User: The target is a YdhG-like domain-containing protein from Actinomycetota.

Target sequence: MDGPTEDAVTDLFAPYTPAVRDLAVRTRALVRSLIPDATEEIDTNPPLLGYTYRPGTYKGLILAIMPRKAYLNVIFSKGVELLELDSVGLLEGTGRLARHVKVREPEQLDRPELRTLITAAAARTPRAD

Starting minibinder: NPPPSPGQMLAFLKILLELLSDSAKDPSVPREDFEELEREVLDFVKALLRVGALNGREFPEKVAIIEKARADFEERIRRQ

Modelled complex:
């Protein structure tokens, strides 16, 4: 199964501000560089660009990029498992499973701690057989 | 590939409800953003009822979580 077309990804973020669209392009580039073997999948309600080793499953979901009016939520579906690695406290949330990071500025994407969380999320996610 | 099972859809709903509850208490999330997420999550809950992933006993429980998040949000705004 191939991932979405570039046009479909562009369309997903098109309703958002130029600043949010720019953040989406940059965040996508970062995630793709760190986990190039993950499959991208689009959801439309709510709008998400997901990264997965098993499309259509929760078990395979590594993380998702959710656009908002003024920022992106990068959602780590099993982010509680990453708390021990989150030395600077990037992860937000209080639930039993997920954590998220709000990306409001491009400079946040340069933080090595964020790269660590993305890489670890992928490493802890079961791959397809 | 088969479509997501009811259990997989319910696991995703739990993540969305956690995000909504966290957003309600987060002072950096303005009314417009909270209300957009609230609407999206409620629509997802309604969709799960229609397809049978939630039953009539479970549906009010999920709505109550959304209502609690709304109450938390309004309390935060009142204090700001």
């Amino acid at each position: 199964m191939d991932g979405p077309t570039e046009d479909a990804v562009t369309d997903l973020f098109a309703p958002y501000t130029p600043a949010v669209r720019d953040l989406a392009v940059r965040t996508r580039a970062l995630v793709r560089s760190l986990i190039p073997d993950a499959t991208e999948e689009i959801d439309t309600n709510p709008p998400l660009l997901g990264y997965t080793y098993r499309p259509g499953t929760y078990k395979g979901l590594i993380l998702a990029i959710m656009p908002r009016k003024a920022y992106l939520n990068v959602i780590f579906s099993k982010g509680v498992e990453l708390l021990e690695l989150d030395s600077v406290g990037l992860l937000e949330g209080t639930g039993r499973l997920a954590r998220h990071v709000k990306v409001r500025e491009p400079e946040q994407l340069d933080r090595p701690e964020l790269r660590t969380l993305i890489t670890a999320a992928a490493a802890r996610t079961p791959r397809a057989d | 590939n088969p479509p997501p099972s009811p259990g997989q859809m319910l696991a995703f709903l739990k993540i969305l409800l956690e995000l909504l509850s966290d957003s309600a208490k987060d002072p950096s999330v303005p009314r417009e953003d909270f209300e957009e997420l609230e609407r999206e999550v409620l629509d997802f809950v309604k969709a799960l009822l229609r397809v049978g992933a939630l039953n009539g006993r479970e549906f009010p429980e999920k709505v109550a979580i959304i209502e609690k998040a709304r109450a938390d949000f309004e309390e935060r705004i009142r204090r700001q």

Model: The structures and binding effects here are model predictions, so experiments might show something different.

User: What do the binder changes E18R and E40Y do together?

Model: E18 rests on target G95 and hydrogen-bonds to the backbone of R96 and A98, while E40 touches target P46 and salt-bridges to R68. The modelled interface deteriorates sharply, so the baseline stays. No reliable pose emerges. Replacing either acid with a bulkier residue could be responsible.

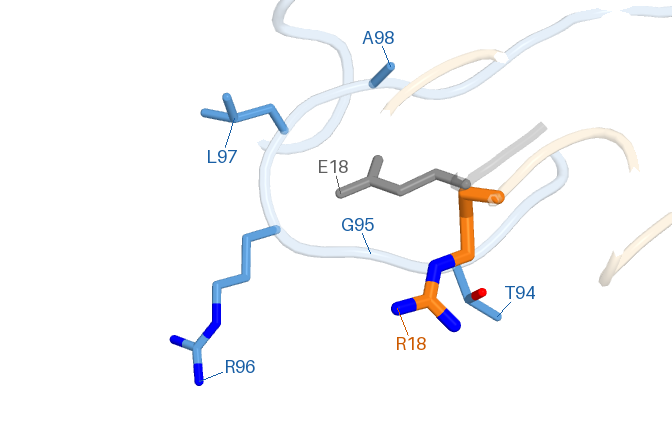
E18R near target T94 through A98, with the old side chain gray, the new one orange and target residues blue. In every panel, a dashed line is a polar contact in that particular model; the discussion ignores those that don't recur across predictions.

User: What about S28E?

Model: S28, in a binder loop, hydrogen-bonds to target R104. The change is predicted to be tolerated, but is not kept. E28 salt-bridges to R104, a gain perhaps offset by repulsion from target E92.

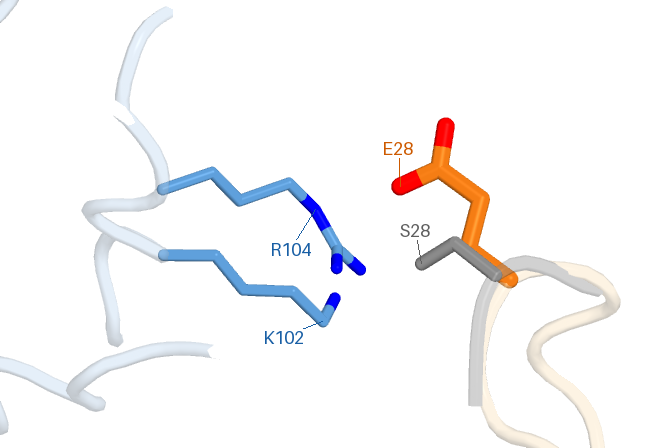
S28E beside target K102 and R104.

User: And K14A?

Model: K14, on helix 1, only grazes target R96 and L97. The modelled interface improves greatly, making this the baseline. A14 has no lasting contact, so the benefit may come from removing a long, positive side chain near R96.

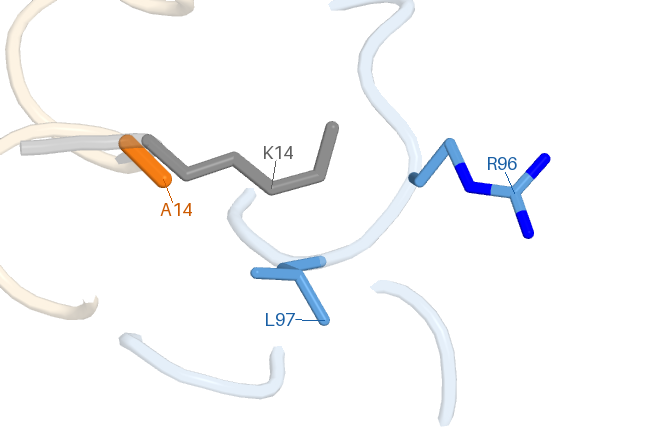
K14A beside target R96 and L97.

User: How does D22T fare?

Model: D22, on helix 1, lies against target G93 and H100 and hydrogen-bonds to T94's backbone and side chain. The change is predicted to be very damaging and is dropped. T22 keeps the packing without the bonds, and its branched shape may fit poorly against this target loop.

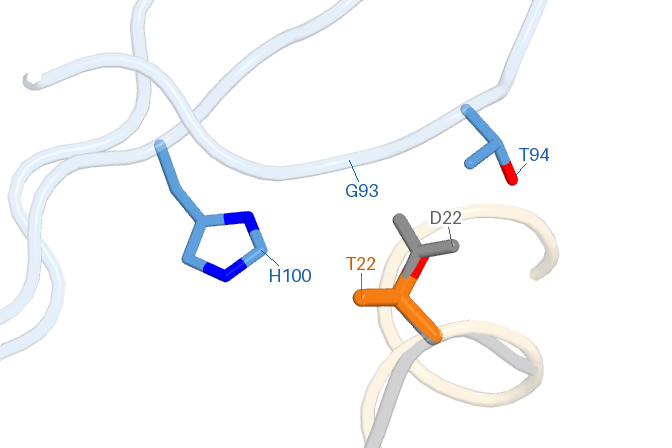
D22T with target G93, T94 and H100.

User: What about E40Q with P60D?

Model: E40, on helix 2, contacts target P46 and pairs with R68; P60, on helix 3, has no consistent contact. The pair is predicted to be advantageous and joins the baseline. Q40 still touches P46 and hydrogen-bonds to R68, while D60 stays unengaged. Binder D33 gains target R68 and Y71, though binder D22 leaves H100. Neutralizing position 40 may free R68 to pair with D33, but neither change is isolated.

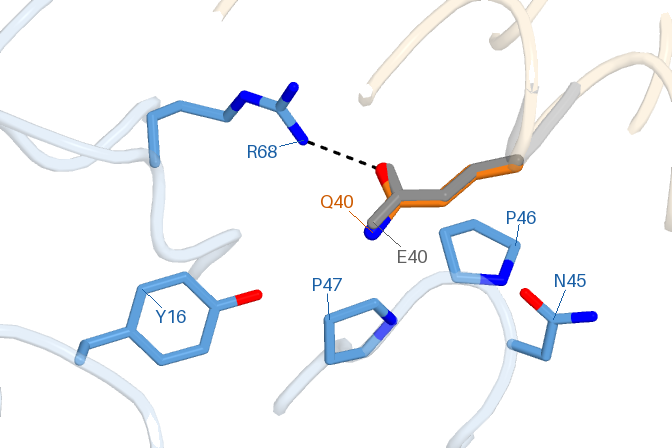
E40Q near target P46, P47 and R68.

User: What does E18D do?

Model: E18 meets target G95 and the backbone of R96 and A98. The modelled interface holds about level, and the baseline keeps E18. D18 touches G95 but loses the hydrogen bonds, suggesting they are dispensable, at least while an acid remains here.

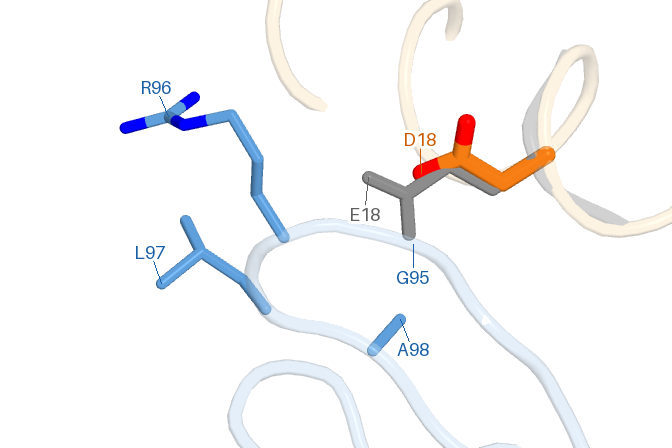
E18D beside target G95 through A98.

User: And D22E?

Model: D22 now touches target G93 and bonds to T94. The modelled interface deteriorates greatly, so D22 stays. E22 preserves those contacts and also presses on T94, while binder E18 loses its bond to target A98. The longer side chain may crowd the loop.

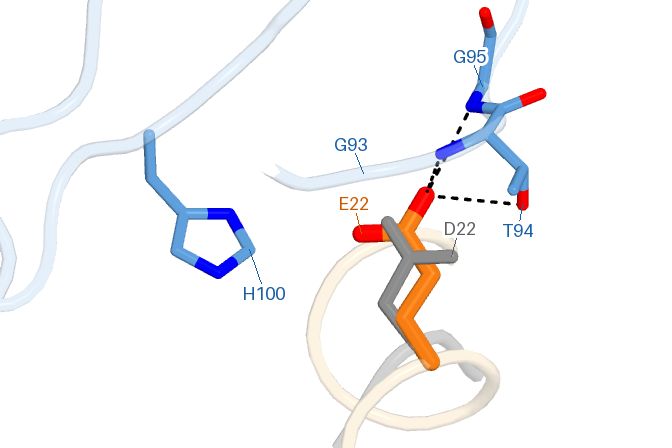
D22E with target G93, T94, G95 and H100.

User: How about A11L with D22Q?

Model: A11, on helix 1, touches target Y58, and D22 engages target G93 and T94. This variant is predicted to be damaging and is set aside. L11 keeps Y58, but Q22 retains only G93. Binder E18 again loses its A98 bond, although binder D33 adds contacts with target R68 and K69. Length at 22 is a plausible cause, but L11 may contribute.

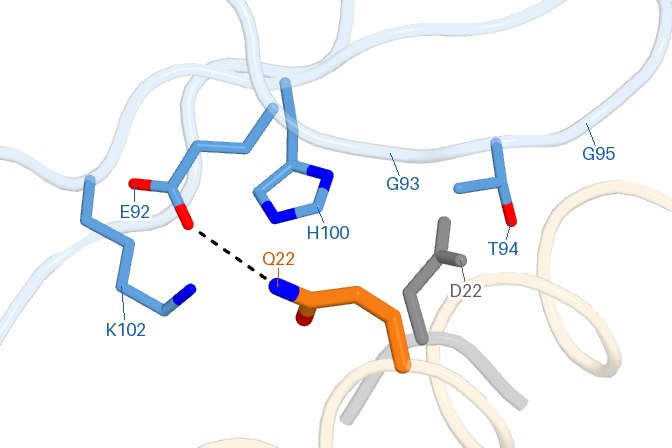
D22Q near target G93, T94 and H100.

User: What happens with L16E and E18R?

Model: L16, on helix 1, leans on target P46, and E18 bonds to the target backbone at R96 and A98. The pair is predicted to be severely damaging and is discarded. The binder's placement becomes uncertain. A charge against nonpolar P46, an arginine facing backbone amides, or both could explain it.

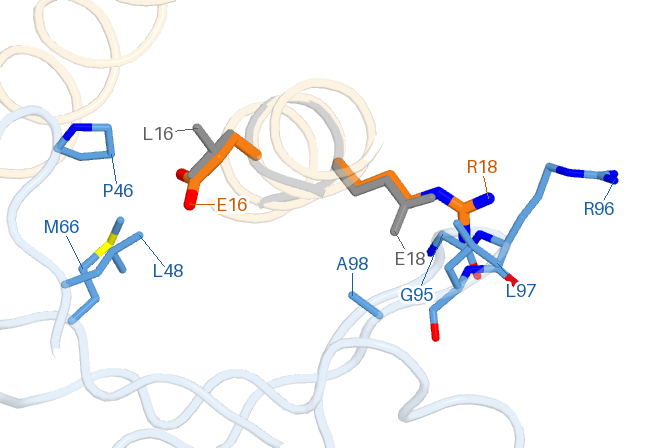
L16E and E18R overlaid on the earlier design's pose, near target P46, L48, M66 and R96.

User: And D22A with D33E?

Model: D22 contacts target G93 and T94. D33, on helix 2, has a salt bridge and backbone hydrogen bond with target R68, and touches and bonds to Y71. The modelled interface improves greatly, and both changes enter the baseline.

A22 keeps only G93, and E33 keeps everything except the salt bridge. Binder Q8 trades target T57 for E41 and I42, binder F12 gains E41, and binder I15 leaves target Y58 and A98. A small residue at 22 may let helix 1 settle differently, even without the T94 bonds, though the credit cannot be divided.

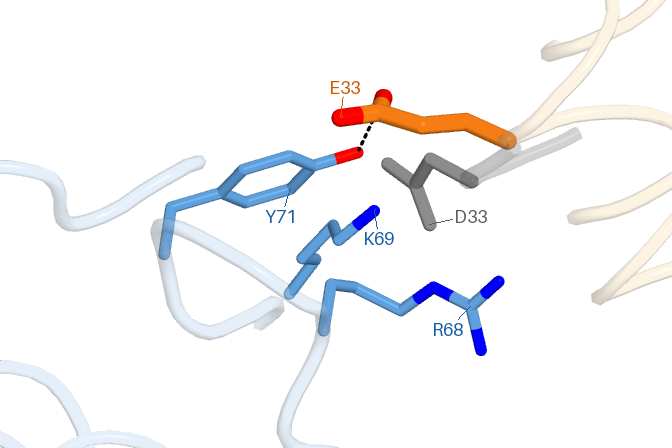
D33E beside target R68, K69 and Y71.

User: What about A14V with L37D?

Model: A14 now touches target Y58, while L37, on helix 2, lies against target M66 and R68. The pair is predicted to be tolerated, leaving the baseline unchanged. V14 keeps Y58, and binder D37 and E33 both salt-bridge to R68. That may balance the loss of leucine packing and of binder Q40's bond to R68.

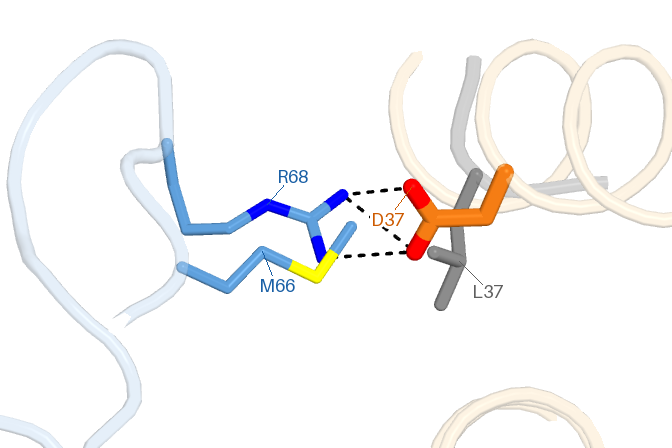
L37D beside target M66 and R68.

User: How do Q8F and E33V fare?

Model: Q8, on helix 1, touches target E41 and bonds to I42's backbone; E33 bonds to target R68 and Y71. The modelled interface deteriorates severely, and neither is kept. There is no dependable pose to inspect. Both new side chains lack hydrogen-bonding groups, which may matter at either site.

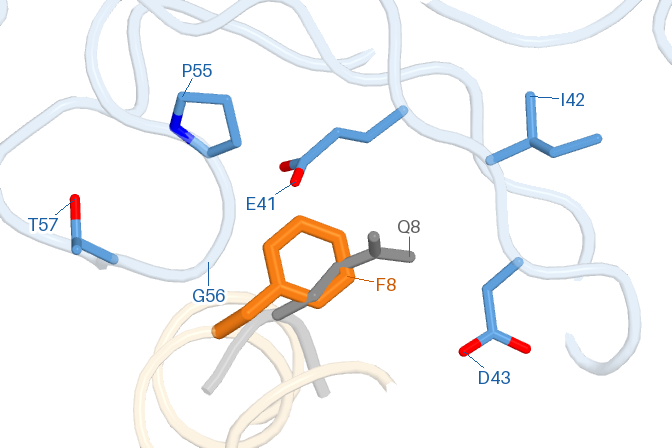
Q8F overlaid on the earlier design's pose, near target E41, I42 and T57.

User: And A11K with I15L?

Model: A11 touches target Y58, and I15, on helix 1, nestles against target L61, I75 and S77. The combination is predicted to be damaging and is dropped. K11 salt-bridges to target E41, but binder Q8 loses E41 and I42, and L15 retains only I75. Lysine may displace Q8, or leucine may fill the patch less well.

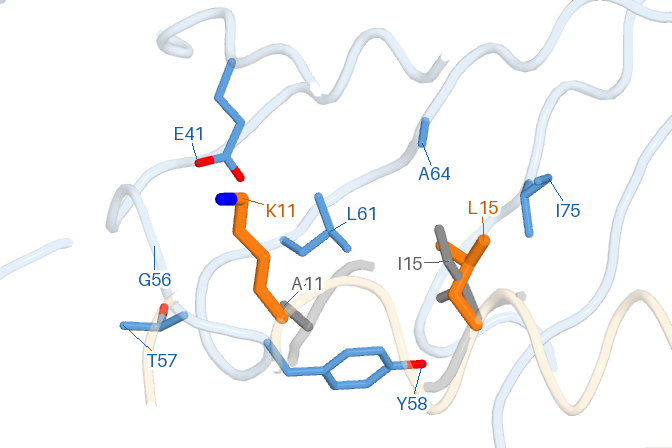
A11K and I15L near target E41, Y58, L61 and I75.

User: What about I15R with S28R?

Model: I15 covers that same patch, and S28 now hydrogen-bonds to target K102. This variant is predicted to be highly damaging, so the baseline stands. No convincing pose results. Arginine plausibly suits neither the largely nonpolar patch nor the positive surroundings of K102, but the effects are not separated.

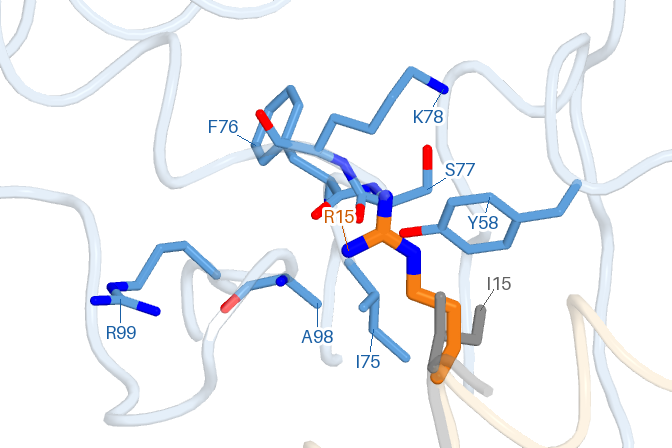
I15R overlaid on the earlier design's pose, near target Y58, I75 and S77.

User: How about I15M with A22G?

Model: I15 meets target L61, I75 and S77, and A22 touches target G93. The modelled interface fares about the same, and the baseline stays. M15 exchanges L61 for target A64, while G22 just brushes target T94. A flexible hydrophobe and a tiny residue seem acceptable together.

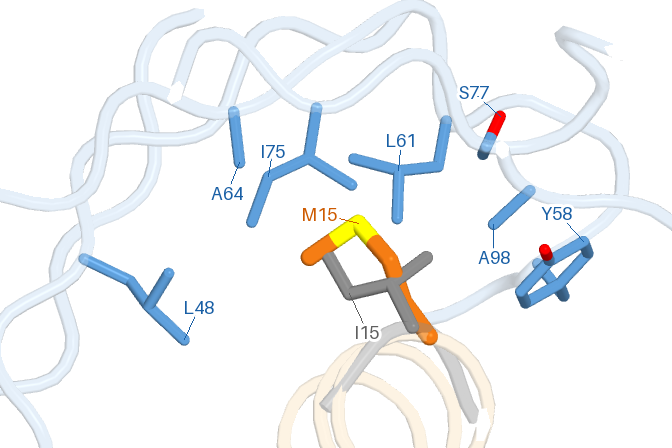
I15M near target L61, A64, I75 and S77.

User: And I15L with E18W?

Model: I15 occupies the patch around target I75, while E18 now bonds to the target backbone at R96, L97 and A98. The pair is predicted to be strongly damaging and is not adopted. The binder cannot be placed reliably. Tryptophan may be too bulky for that loop, though leucine could share the blame.

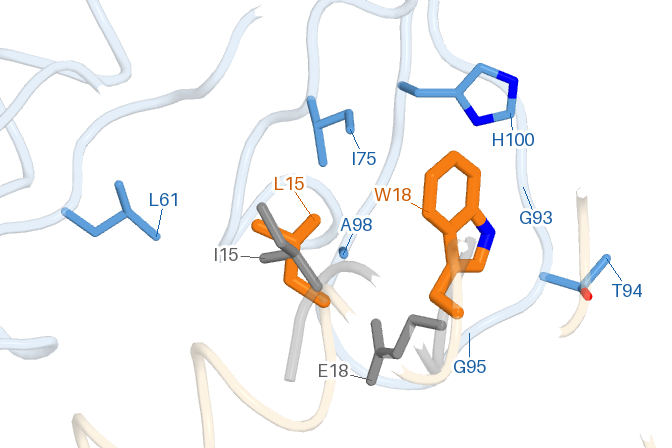
I15L and E18W near target L61, I75, G95 and A98.

User: Which design comes out best, and what does this target want?

Model: The best carries K14A, D22A, D33E, E40Q and P60D. Its interface is confidently modelled and greatly improved over the start.

Final sequence: NPPPSPGQMLAFLAILLELLSASAKDPSVPREEFEELERQVLDFVKALLRVGALNGREFDEKVAIIEKARADFEERIRRQ

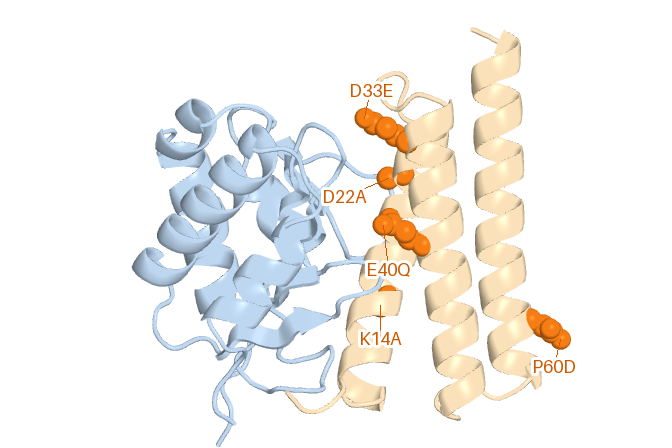
The final complex, with the target pale blue, the binder pale orange and side chains that differ from the start as orange spheres.

The predictions favor a hydrophobic face on helix 1, where binder F12, I15, L16 and L19 cover target P46, L48, L61, M66, I75 and H100. Flanking it, binder Q8 and E18 hydrogen-bond to target backbone, although aspartate also serves at 18. Small residues suit 14 and apparently 22.

On helix 2, they favor acids at 32, 33 and 36 facing target K69, Y71 and R68, with neutral Q40 alongside and L37 and F44 adding packing.

They disfavor lysine at 14 and threonine or glutamate at 22. Less certainly, since the evidence comes from paired changes, they argue against charge at 15 or 16, leucine at 15, arginine or tryptophan at 18, and nonpolar replacements at 8 and 33.